# Mutations in a minibinder against a STAS/SEC14 domain protein

The starting design was an 81-residue helical minibinder set against a STAS/SEC14 domain-containing protein from Flavobacteriaceae. All structures and binding effects described here were computed, not measured.

Target sequence: MRLTESQLKSKILKTYNLKNGIAHFFENFVVIETSEGVFSDFENSKDLISLIDLHFGTQKPFGIISNRVNSYSINILDSEKFKQRFPNAKAKAVVAYSNRTTDISKLESYFCHIKRKDFTCLLESEKWMRKELNNSNVTI

Starting binder: GKKRKKLRKFAIALAIQMLYYIEDQEDFDKLNDIAEKYFSEEELLEDPDYAELFAEELREAGLDDYAKELEEKVEEYEKKN

Two binder helices formed most of the interface. Helix 1 laid I12, I16, L19 and Y20 along a largely hydrophobic surface that included target I104, L107 and F111. On helix 2, F28 rested against target R100, D103 and I104, while binder F39 met target L107 and Y110. The loop between the helices hydrogen-bonded to target R100.

Each variant was made from, and compared with, the best design so far, called the reference.

## L19K

L19K, in helix 1, was predicted to impair binding severely. The leucine had rested on target I104, and with lysine the binder could not be placed reliably. A charge was probably costly against this hydrophobic surface. The starting design remained the reference.

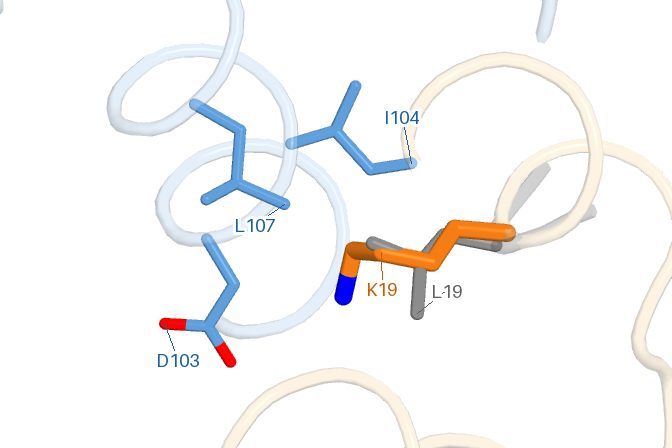
L19K near target D103, I104 and L107, with the old side chain gray, the new one orange and target residues blue. Throughout, dashed lines are the polar contacts of just the one model drawn; a bond that most other predictions lack is treated as absent in the text.

## K9E

With K9E in helix 1, the design was more likely to bind, by the model, and became the reference. Both side chains lay against target F111, so the contacts did not explain the gain. Glutamate may have eased repulsion within the binder's strongly positive N-terminal stretch.

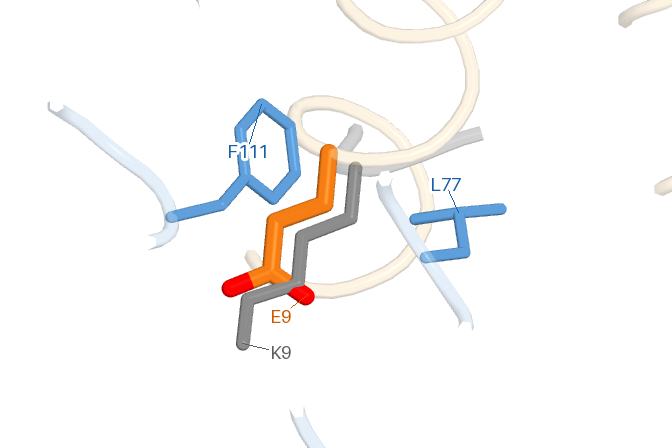
K9E beside target L77 and F111.

## F28I

The model made F28I, in helix 2, far less likely to bind, and it was dropped. Phenylalanine had spanned target R100, D103 and I104, whereas the variant had no dependable bound arrangement. The shorter, branched isoleucine presumably could not replace the broad ring.

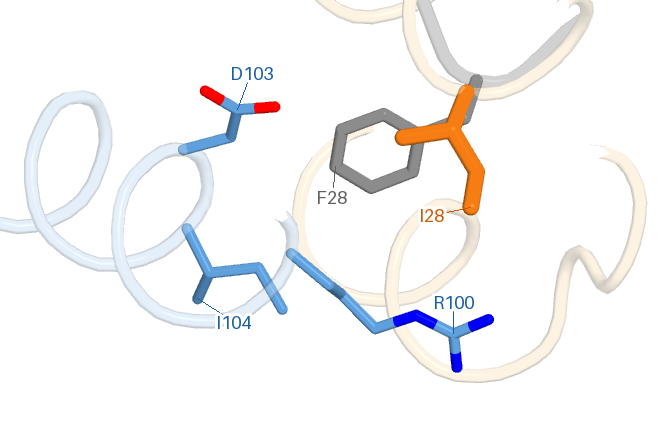
F28I with target R100, D103 and I104.

## F28Y

F28Y was predicted to impair binding and was not kept. Tyrosine still leaned on target R100 and hydrogen-bonded to D103, but no longer packed against D103 or I104. Helix 1 contacts also shifted, with binder I16 trading target L107 for I76. Accommodating the hydroxyl may have displaced the binder.

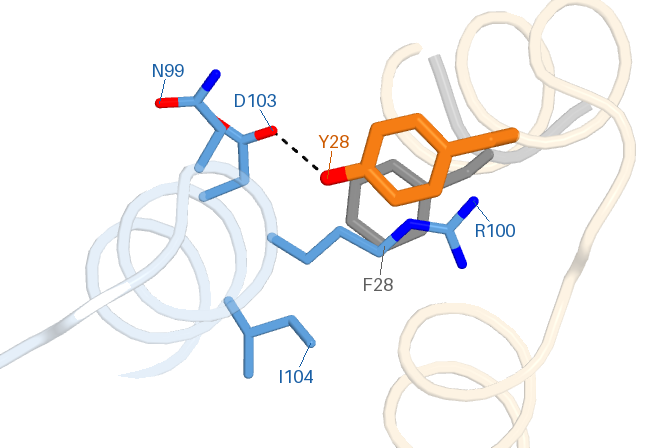
F28Y among target N99, R100, D103 and I104.

## I22E

The loop mutation I22E left predicted binding about the same, so the reference stood. Both residues hydrogen-bonded to target R100 through their backbone, which probably made the side chain unimportant.

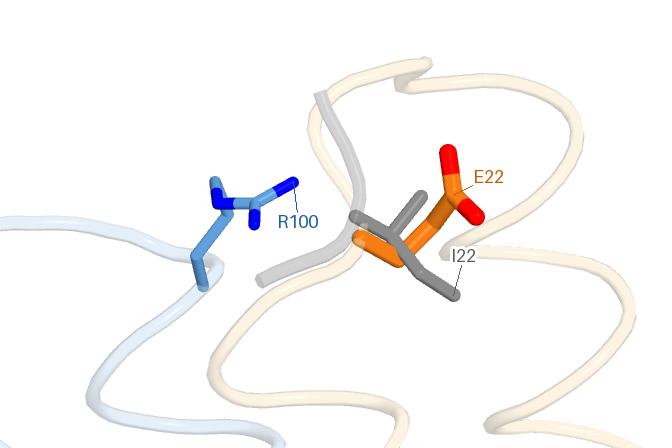
I22E next to target R100.

## E9W

E9W made binding less likely, by the model, and glutamate stayed. Tryptophan kept the contact with target F111, while binder A13 gained target F111 and binder Y20 gained target I74. These additions did not explain the decline, though a bulky ring may have fitted this site poorly.

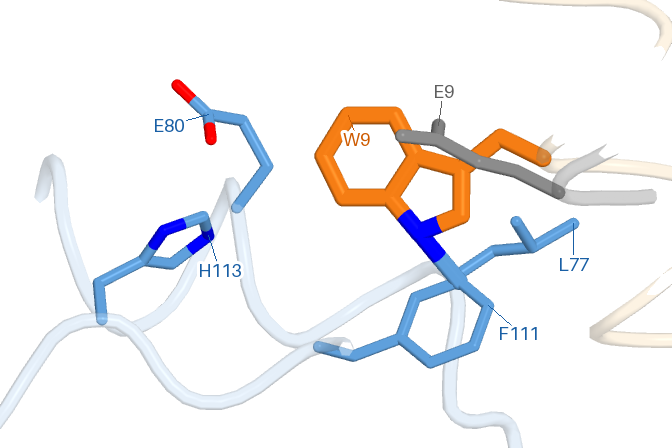
E9W with target L77, E80, F111 and H113.

## I16V

Predicted binding weakened with I16V in helix 1, and the variant was set aside. Isoleucine had nestled against target L107, E108 and F111, but valine only grazed I104, L107 and E108. With one carbon fewer, it seemed too short to fill the space.

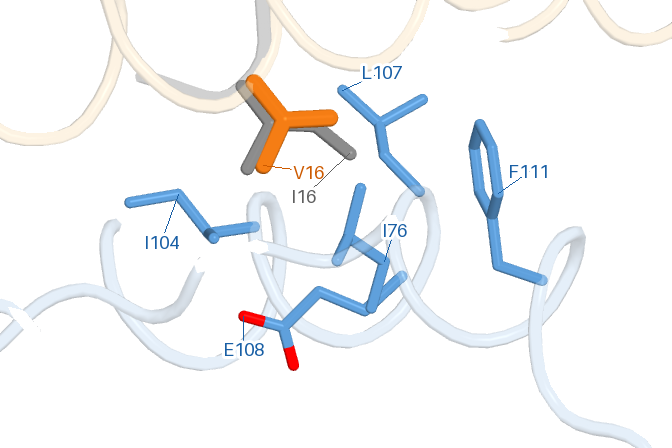
I16V facing target I76, I104, L107, E108 and F111.

## Y21M

Y21M, at the end of helix 1, was about as likely to bind as the reference, by the model, and was not adopted. In this comparison tyrosine only brushed target S73, and methionine made no lasting contact, so there was apparently little to lose.

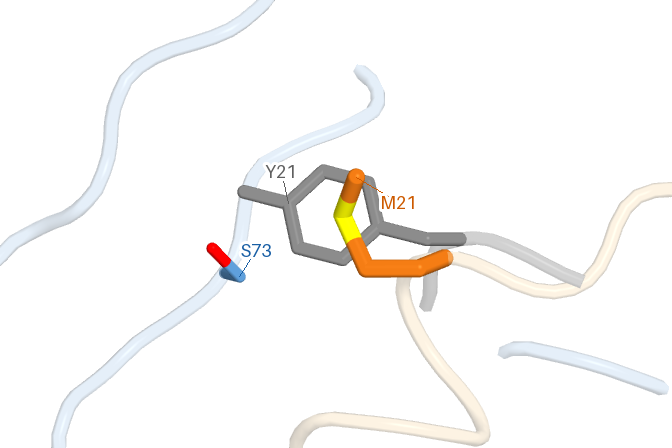
Y21M beside target S73.

## F39K

F39K, in binder helix 2, was predicted to improve binding, making K9E+F39K the reference. Phenylalanine had lain against target L107, Y110 and F111. Lysine retained L107 and Y110 and added a hydrogen bond to the backbone of target K106, suggesting that its carbon chain supplied packing while its amine found a polar partner. Binder I12 gained target Y110, and binder E36 gained target L107 but lost its salt bridge to K106.

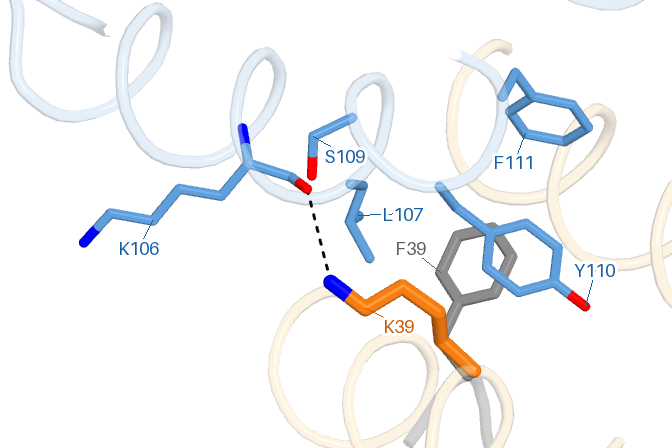
F39K with target K106, L107, S109, Y110 and F111.

## Q25D

Q25D, in helix 2, had little predicted effect and was not carried forward. Glutamine's packing and hydrogen bond with target R100 gave way to a salt bridge, and binder E23 gained a backbone hydrogen bond to the same arginine. The exchange appeared roughly even.

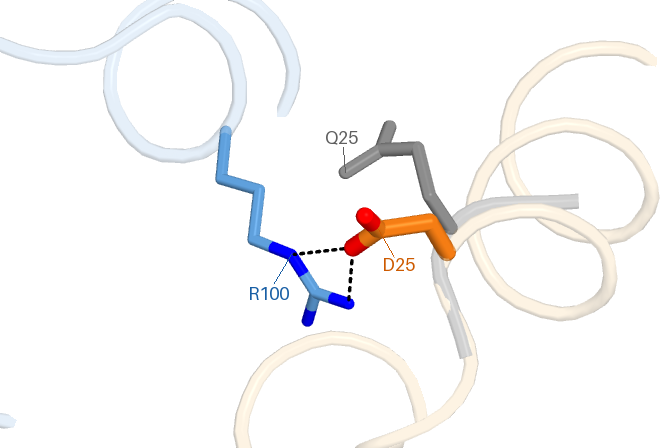
Q25D next to target R100.

## E42M

The helix 3 mutation E42M was predicted to impair binding and was discarded. Glutamate had made no stable target contact, while methionine reached target Y110. Helix 1 also gained contacts, although binder Y20 lost target Y72. The contacts offered no clear cause for the decline.

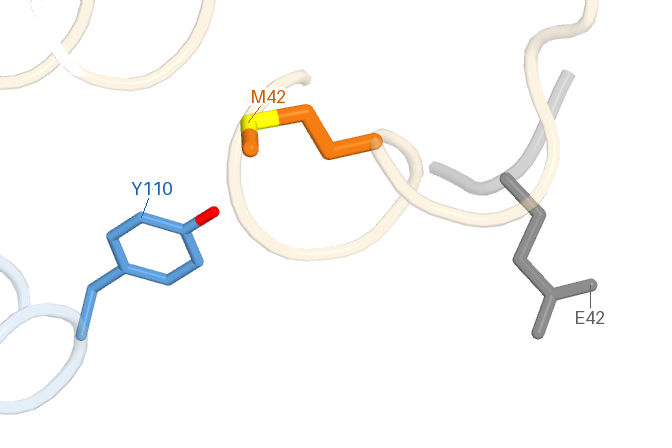
E42M near target Y110, with the old binder laid onto the new pose.

## E9A

E9A made no appreciable difference to predicted binding, and the reference kept glutamate. Alanine still met target F111, though binder I12 lost target Y110. The earlier gain from K9E may therefore have come more from removing lysine than from adding a negative charge.

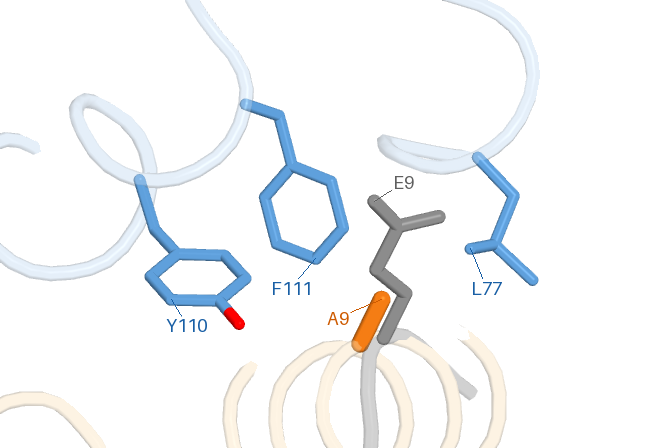
E9A with target L77, Y110 and F111.

## L19T

With L19T, modelled binding held level and the reference was unchanged. Threonine stayed against target I104 and added a backbone hydrogen bond to target R100, while binder Q25 lost its own bond to that arginine. Binder I16 gained target I76, and binder Y20 swapped target Y72 for I74. Unlike lysine, a small uncharged residue seemed acceptable here.

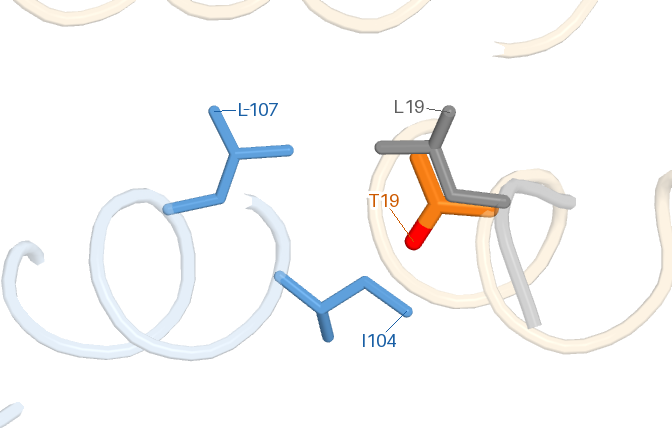
L19T beside target I104 and L107.

## E23P

E23P, in the loop, was predicted to be neutral and was not retained. Glutamate had scarcely reached target R100, whereas proline formed a backbone hydrogen bond with it. The loop apparently tolerated the stiffer residue without benefiting.

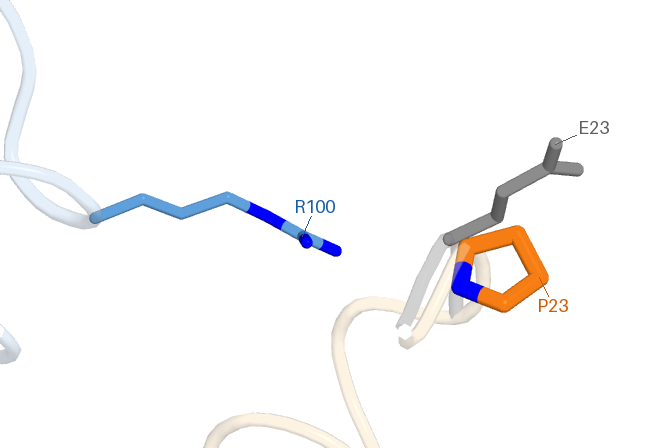
E23P near target R100.

## Y20H

By the model, Y20H in helix 1 was about equally likely to bind, so tyrosine stayed. Histidine kept target S73 and I104 but gave up Y72 and the hydrogen bond to E108. Binder E23 gained a backbone hydrogen bond to target R100. The lost contacts were perhaps dispensable, or offset by this one.

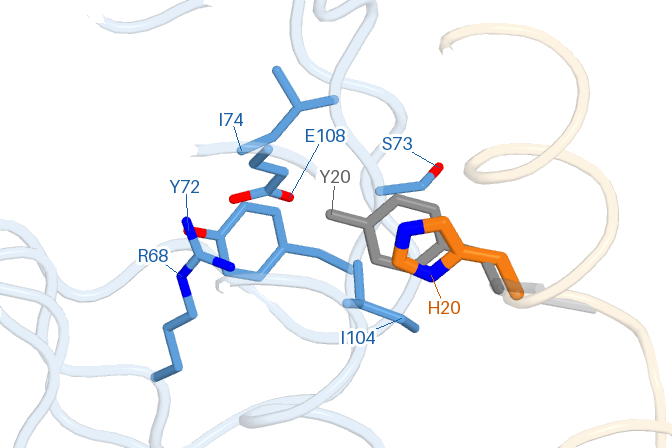
Y20H among target R68, Y72, S73, I74, I104 and E108.

## F28Y on the K9E+F39K reference

Applied to K9E+F39K, F28Y again lowered predicted binding and was dropped. Tyrosine packed against target R100 and hydrogen-bonded to its backbone and to D103, but lost packing on D103 and I104. Binder Y20 gained a bond to the backbone of target Y72, and binder D29 no longer sat near the like-charged target D103. However, binder I16 lost target F111 and binder E36 lost target L107. The polar gains apparently did not repay the lost packing.

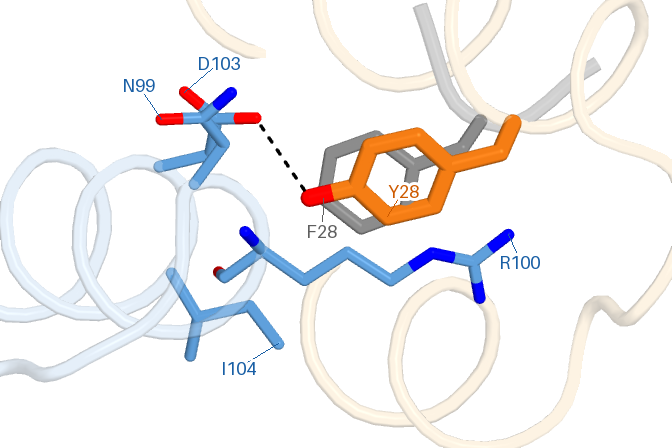
F28Y with target N99, R100, D103 and I104.

## Y21T

Y21T left predicted binding essentially unchanged and was not adopted. Tyrosine hydrogen-bonded to target S73 in this reference, while threonine held no persistent contact. As with methionine, losing the ring seemed to cost little.

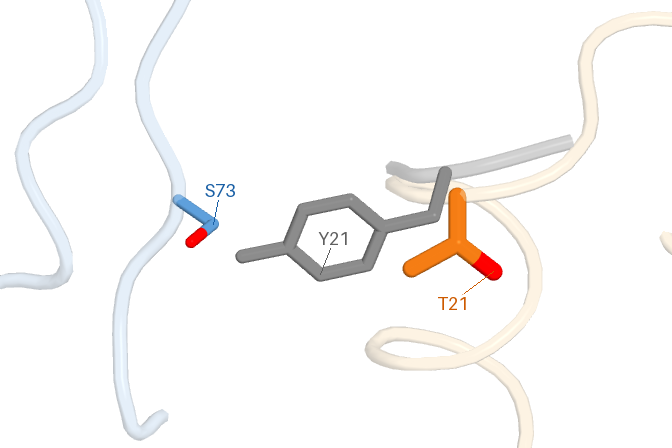
Y21T beside target S73.

## The final design: K9E+F39K

The best design carried K9E+F39K. By the model, it was far more likely to bind than the start, and its interface was confidently predicted.

Final binder: GKKRKKLREFAIALAIQMLYYIEDQEDFDKLNDIAEKYKSEEELLEDPDYAELFAEELREAGLDDYAKELEEKVEEYEKKN

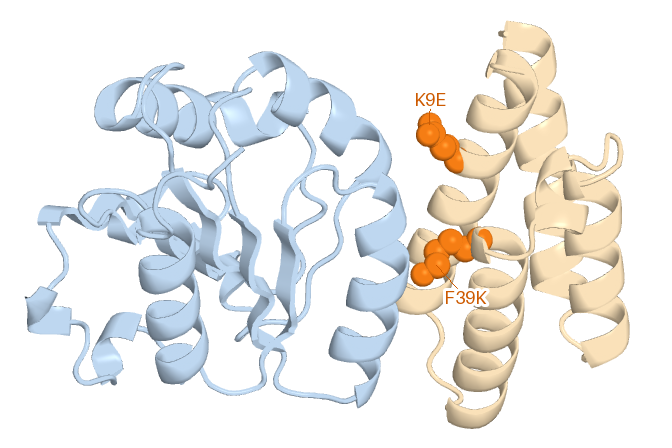
The final complex, with the target pale blue, the binder pale orange and the mutated side chains E9 and K39 as orange spheres.

## What this target wanted from a binder

The predictions favored close hydrophobic packing along target I104, L107 and F111. Binder position 28 did best with phenylalanine, rather than isoleucine or tyrosine, and position 16 with isoleucine rather than the shorter valine. Position 19 accepted leucine or threonine, but lysine was strongly disfavored.

Near target K106 and Y110, the predictions preferred lysine at binder position 39, where it could both pack and hydrogen-bond. At position 9 they favored glutamate or alanine over lysine or tryptophan, and at position 42 glutamate over methionine.

Binder positions 20 to 23 and 25, around target S73 and R100, tolerated the mutations tried. Added hydrogen bonds or salt bridges did not reliably improve predicted binding, and the model disfavored gaining hydrogen bonds at the expense of the packing made by binder F28.